# Substitutions in a nanobody against a Bacillaceae RNA-binding protein

The target is an RNA-binding protein from Bacillaceae: MAGFDLQNSIINNIIKEERFVTVYTTKKGVPIRCKITGNDKFTLLLDVEGKQQLVFKSGISTISAGKQVIKF

The starting nanobody, numbered sequentially along its chain, is: QVQLVESGGGLVQPGGSLRLSCAASGFPGVMRSLGAVGWFRQAPGQGLEAVAAINRDGDSTYYADSVKGRFTISRDNSKNTLYLQMNSLRAEDTAVYYCAAFVLAVVSLSGEADYWGQGTLVTVSS

Here is the predicted structure of the unmutated complex.
Amino acid sequence: MAGFDLQNSIINNIIKEERFVTVYTTKKGVPIRCKITGNDKFTLLLDVEGKQQLVFKSGISTISAGKQVIKF
Amino acid sequence: QVQLVESGGGLVQPGGSLRLSCAASGFPGVMRSLGAVGWFRQAPGQGLEAVAAINRDGDSTYYADSVKGRFTISRDNSKNTLYLQMNSLRAEDTAVYYCAAFVLAVVSLSGEADYWGQGTLVTVSS
């Protein structure tokens, strides 16, 4: 729970600051350059070049925001 | 190679229920190879709307606000089948419902899927 709250705090700050990030998926490690526009229990909502995409957190390996790295 | 076939659409009165099924085929265990699967719908004269999605293991779901509390998505990987239980149906739920599959666990809410079914019509009318 505590580590989960920290991840949510970091993700929510990324949303608030409208930062570009790279989301890496667990399968094949596909990089997705995007902004994060939503965060709920199971999913992130992404803006990928104006297109809305939803990614399940269970399918995310890492999120890279500059030097900051969130591992799932 | 991967084929999706919907069934279960039909005519129903407001407040009624329907259960849609989507059979995936192509090779043994095909559903387990799909990172996410979901349902989209298109009402007459409107664009595609993402209705619900579920991840590979079935432990994470997404629902559009318009259907939360009324629709339930589920999958049975052993039967290569995706389901949508639709309760408390309303006239605005009238649409063609499409099964969609995504090889990765990324669901395009703008309607770009790796595989599509042909659709099944749901009409909610008195």

All structures and binding effects here come from computation rather than measurement.

## Design 1: R56K

The binder's Arg56, in CDR2, sits near another positive charge, the target's Lys27. In the predictions, the R56K variant looks like neither a better nor a worse binder than the starting design, so Arg56 stays. The lysine finds no steady partner, while the binder's Ser33 gains a backbone hydrogen bond to Lys27. Keeping the charge probably leaves the electrostatics much the same.

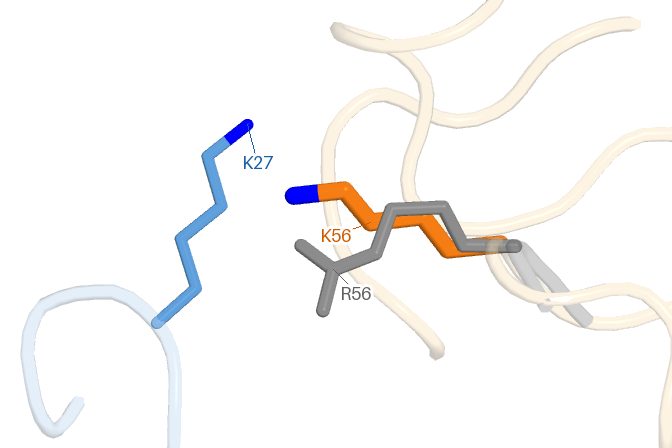
R56K beside target Lys27, with the old side chain gray, the new one orange and the target blue. Each close-up shows one of several predicted models, with close polar atoms joined by dashes; the text counts only contacts that most of the models share.

## Design 2: S60R

S60R replaces a small CDR2 serine that rests against the target's Phe42 and Phe56. With this substitution, the complex is expected to form less readily, and Ser60 is kept. The variant cannot be placed reliably on the target, but a long, charged side chain plausibly fits poorly against two aromatic rings.

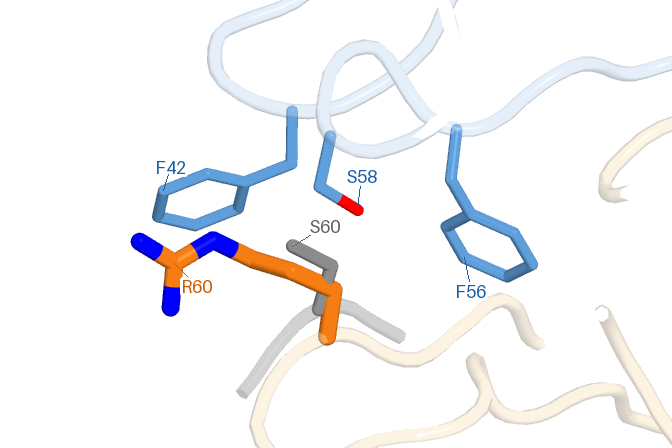
S60R with target Phe42, Phe56 and Ser58.

## Design 3: E112D

E112D shortens a CDR3 glutamate that lies against the target's Lys51 and forms a salt bridge with it. Set against the best design so far, the variant is predicted to be an equivalent binder and is not carried forward. Asp112 keeps the salt bridge but loses the packing, and the backbone hydrogen bond between binder Ala105 and target Phe56 also goes. Charge may matter more than length here.

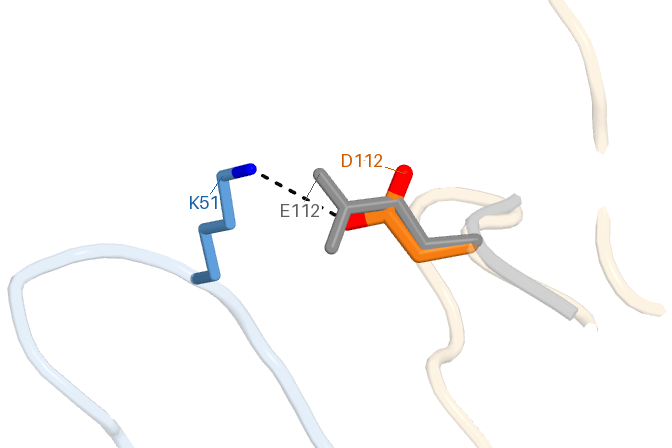
E112D with target Lys51.

## Design 4: Y62V

Y62V removes a CDR2 aromatic ring that leans on the target's Leu54. Predicted affinity stays about the same, so Tyr62 remains. Val62 touches both Leu54 and Phe56 on the target, while binder Val107 stops packing against Leu54 and binder Arg56 is no longer near target Lys27. These gains and losses may cancel.

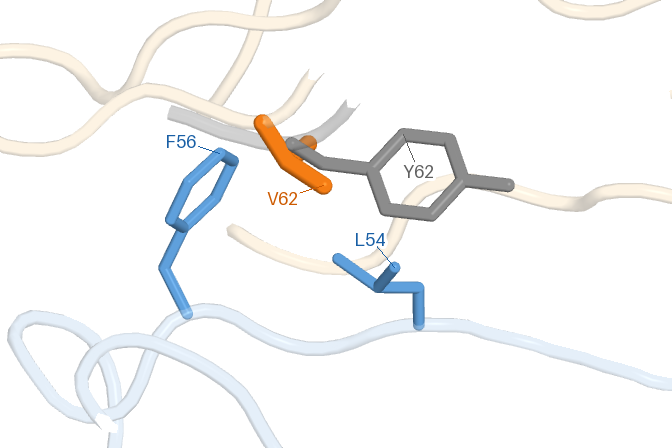
Y62V with target Leu54 and Phe56.

## Design 5: R56N

R56N takes away the binder's positive charge near the target's Lys27. As modelled, the variant looks no better or worse at binding than the best design so far, and it is set aside. Asn56 makes no lasting contact with the target. Since neither lysine nor asparagine changes the outcome, the original repulsion probably costs little.

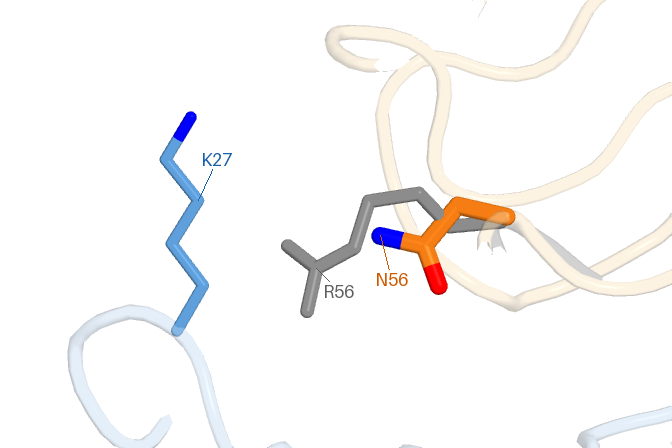
R56N with target Lys27.

## Design 6: T61F+V103R

This pair replaces CDR2 Thr61, which only grazes the target's Phe42, Thr43 and Phe56, and CDR3 Val103, which has no steady contact. If the binder undergoes T61F+V103R, the complex is predicted to form more readily, making this the best design so far. Both substitutions are carried forward.

Phe61 packs against target Phe42, while Arg103 only brushes target Lys27. Burying more aromatic surface is an appealing explanation, but neither substitution is tested alone, so the credit cannot be divided.

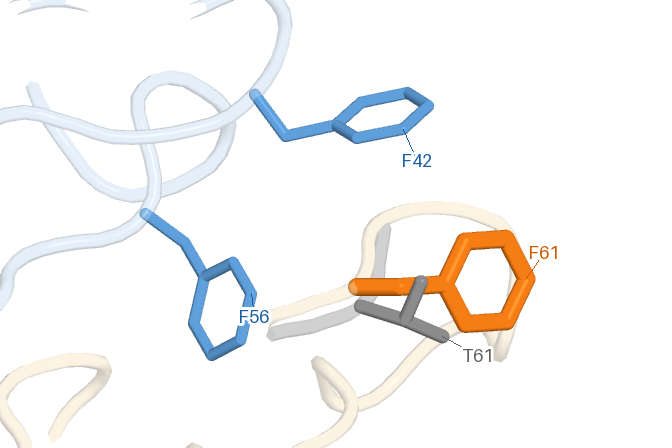
T61F with target Phe42 and Phe56.

## Design 7: S60V

S60V puts a branched, hydrophobic side chain where the binder's serine meets target Phe42 and Phe56. Compared with the best design so far, the variant is a weaker predicted binder and is dropped. Val60 still touches both rings, and binder Ala105 gains packing against Phe56. However, CDR2 loses the contacts of Ala53 with target Phe56 and Phe61 with target Phe42, along with the hydrogen bond from Asn55 to target Ser58. Even modest extra bulk seems to displace the neighbours.

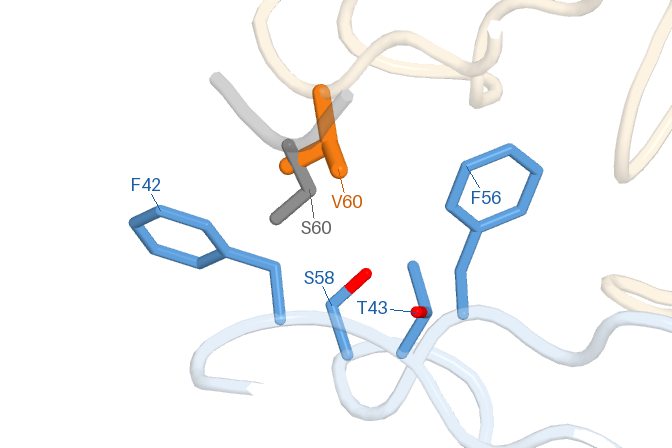
S60V with target Phe42, Thr43, Phe56 and Ser58.

## Design 8: I54L+S108Y

The binder's Ile54, in CDR2, scarcely reaches target Phe56, and its Ser108, in CDR3, skims target Gln52 and Gln53. Predicted affinity for I54L+S108Y goes down sharply, and neither substitution is kept. No dependable binding arrangement emerges. Leucine might reshape CDR2, or tyrosine might crowd CDR3, but the effects cannot be separated.

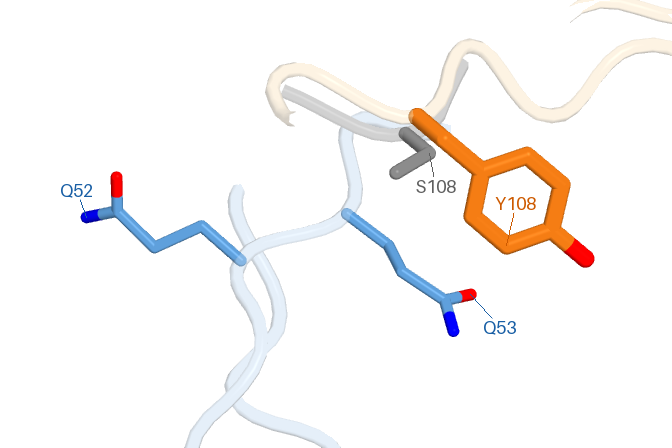
S108Y with target Gln52 and Gln53.

## Design 9: S33W

S33W greatly enlarges a CDR1 residue in faint contact with the target's Lys27. The variant looks like neither a better nor a worse binder in the predictions, so Ser33 stays. Trp33 and the binder's Arg103 each gain a backbone hydrogen bond to Lys27. The indole ring finds no steady packing on the target, which may explain why its size brings no benefit.

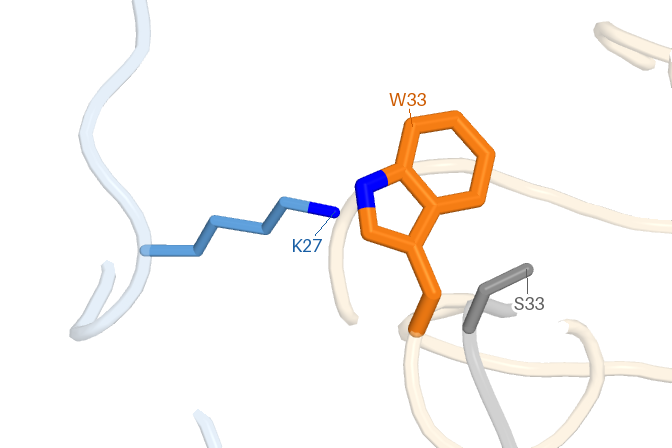
S33W with target Lys27.

## Design 10: I54Y+S108Q

I54Y+S108Q replaces binder Ile54, which lightly touches target Phe56, and binder Ser108, at the fringe of target Gln52 and Gln53. The complex is expected to form far less readily, and the pair is discarded. Gln108 now packs against Gln53, but Tyr54 still hardly meets Phe56, and binder Phe61 loses its packing against target Phe42. A disturbed CDR2 is a plausible cause, although either substitution could be responsible.

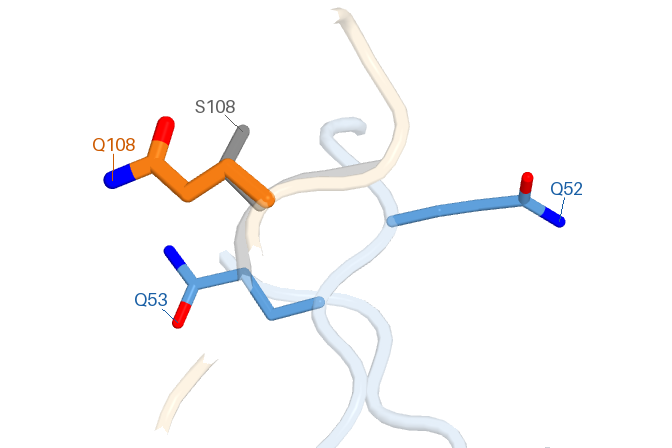
S108Q with target Gln52 and Gln53.

## Design 11: V106R

V106R replaces a CDR3 valine nestled against Gln53 and Val55 on a target strand. Set against the best design so far, the variant is predicted to be a much weaker binder, so Val106 is retained. Its position on the target is uncertain. Arginine probably brings too much length and charge to a snug, partly hydrophobic site, and could strain the backbone hydrogen bonds on either side.

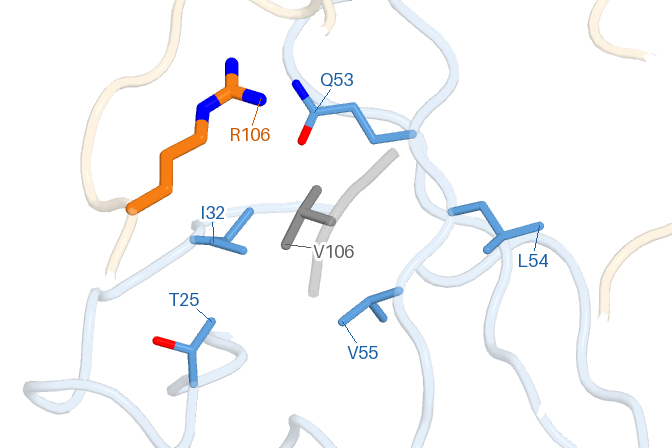
V106R laid onto the earlier design's pose, with target Thr25, Ile32, Gln53, Leu54 and Val55.

## Design 12: S60R

S60R now comes on top of T61F+V103R, again replacing the serine that lies against target Phe42 and Phe56. Predicted affinity falls steeply, and the serine stays. Once more the complex cannot be modelled with confidence. Together with the valine result, this suggests that binder position 60 has room only for something small.

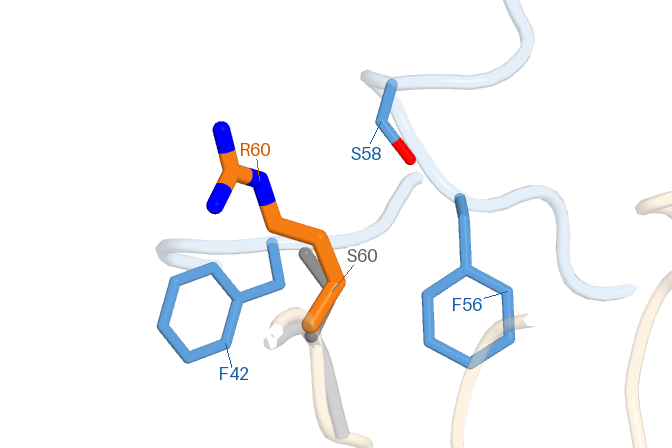
S60R with target Phe42, Phe56 and Ser58.

## Design 13: Y62L

Y62L puts leucine in place of the binder tyrosine that contacts target Leu54. In the predictions, the variant looks like a far worse binder than the best design so far, and it is not kept. Leu62 still packs against Leu54, so the contacts do not explain the drop. Valine is tolerated here in the starting design, which argues against a simple need for an aromatic ring. Side-chain shape or the neighbouring Phe61 might matter.

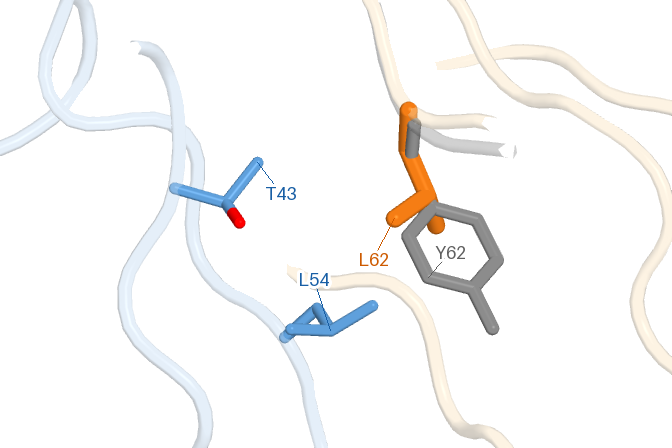
Y62L with target Thr43 and Leu54.

## Design 14: L109I

The binder's Leu109, in CDR3, packs against target Gln52 and Leu54 and shares a backbone hydrogen bond with Gln52. With L109I, the complex is predicted to form less readily, so leucine remains. Ile109 keeps all these contacts, but binder Leu104 loses its packing against target Lys27. Branching closer to the backbone may shift the loop enough to affect residues farther along it.

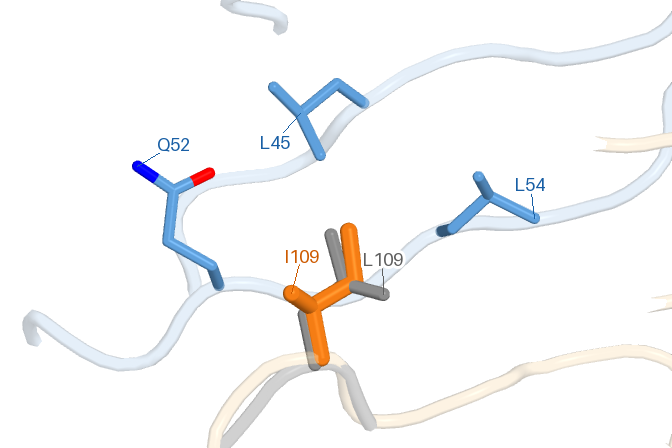
L109I with target Leu45, Gln52 and Leu54.

## Design 15: L109H

L109H swaps the same leucine, lying against target Gln52 and Leu54, for a polar ring. The variant is computed to be a much weaker binder than the best design so far and is dropped. There is no trustworthy model of its contacts. Histidine probably suits the hydrophobic surface of target Leu54 poorly, and the isoleucine result suggests that shape matters too.

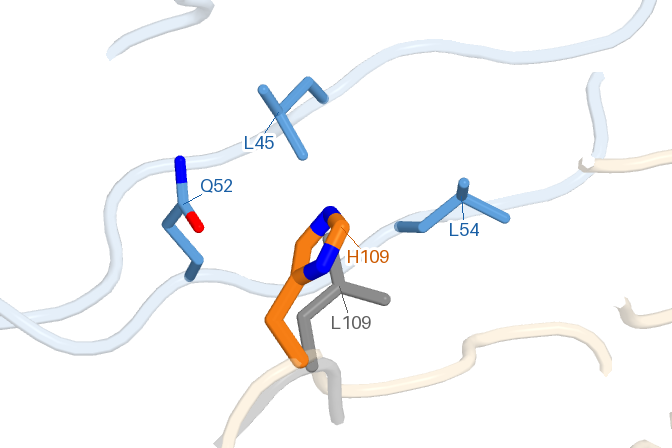
L109H laid onto the earlier design's pose, with target Leu45, Gln52 and Leu54.

## Design 16: A105P

A105P replaces a CDR3 alanine whose backbone is hydrogen-bonded to that of target Phe56. Predicted affinity goes up, and the substitution is kept. Pro105 preserves the bond and adds packing against target Thr25 and Gly59. Proline has no amide hydrogen to donate, but its carbonyl can still accept a hydrogen bond. Its ring likely fills spare space and may also stiffen the loop in its bound shape.

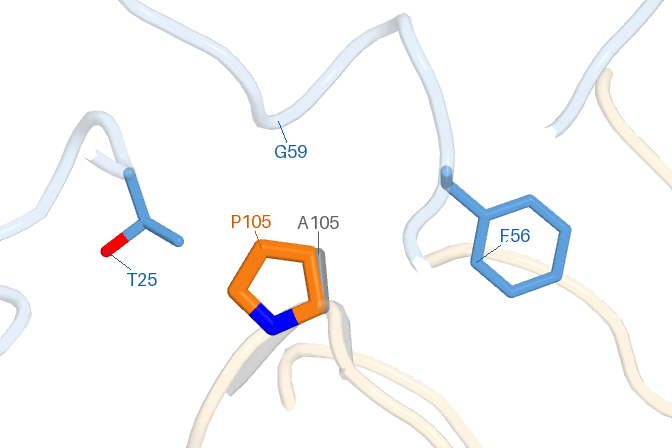
A105P with target Thr25, Phe56 and Gly59.

## The final design: T61F+V103R+A105P

The best design overall is: QVQLVESGGGLVQPGGSLRLSCAASGFPGVMRSLGAVGWFRQAPGQGLEAVAAINRDGDSFYYADSVKGRFTISRDNSKNTLYLQMNSLRAEDTAVYYCAAFRLPVVSLSGEADYWGQGTLVTVSS

It is predicted to bind far better than the starting nanobody, with moderate confidence in the modelled interface.

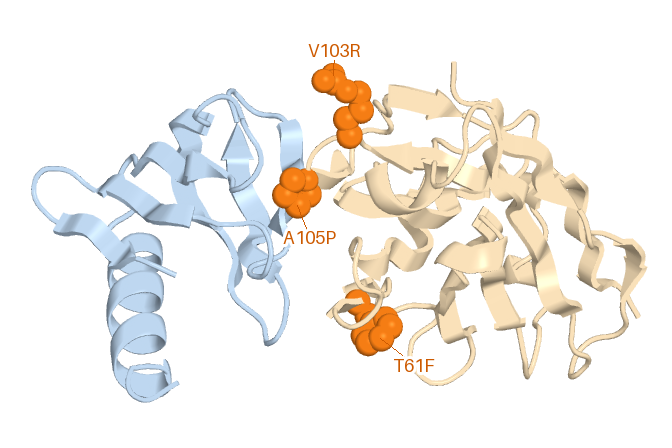
The whole final complex, with the target pale blue, the binder pale orange and the side chains from T61F+V103R+A105P as orange spheres.

## What this target wants from a binder

The predictions favor a CDR3 that runs along the target's strand, with the backbones of binder residues 105, 107 and 109 bonded to target Phe56, Leu54 and Gln52, respectively. Well-fitted nonpolar side chains support this pairing: proline at 105, the original valines at 106 and 107, and leucine at 109. At binder position 112, either acidic residue can pair with target Lys51.

In CDR2, they favor close packing around the target's Phe42 and Phe56. Binder Ala53 and a small Ser60 cover Phe56, helped by Ala36 from CDR1, while Asn55 hydrogen-bonds to target Ser58 and Tyr62 rests on target Leu54. Phenylalanine at binder position 61 reaches Phe42, though its predicted benefit is seen only together with Arg103.

The substitutions tried at binder positions 33 and 56 make little difference. The predictions argue against extra bulk at 60, leucine at 62, arginine at 106, isoleucine or histidine at 109, and the paired changes tried at 54 and 108.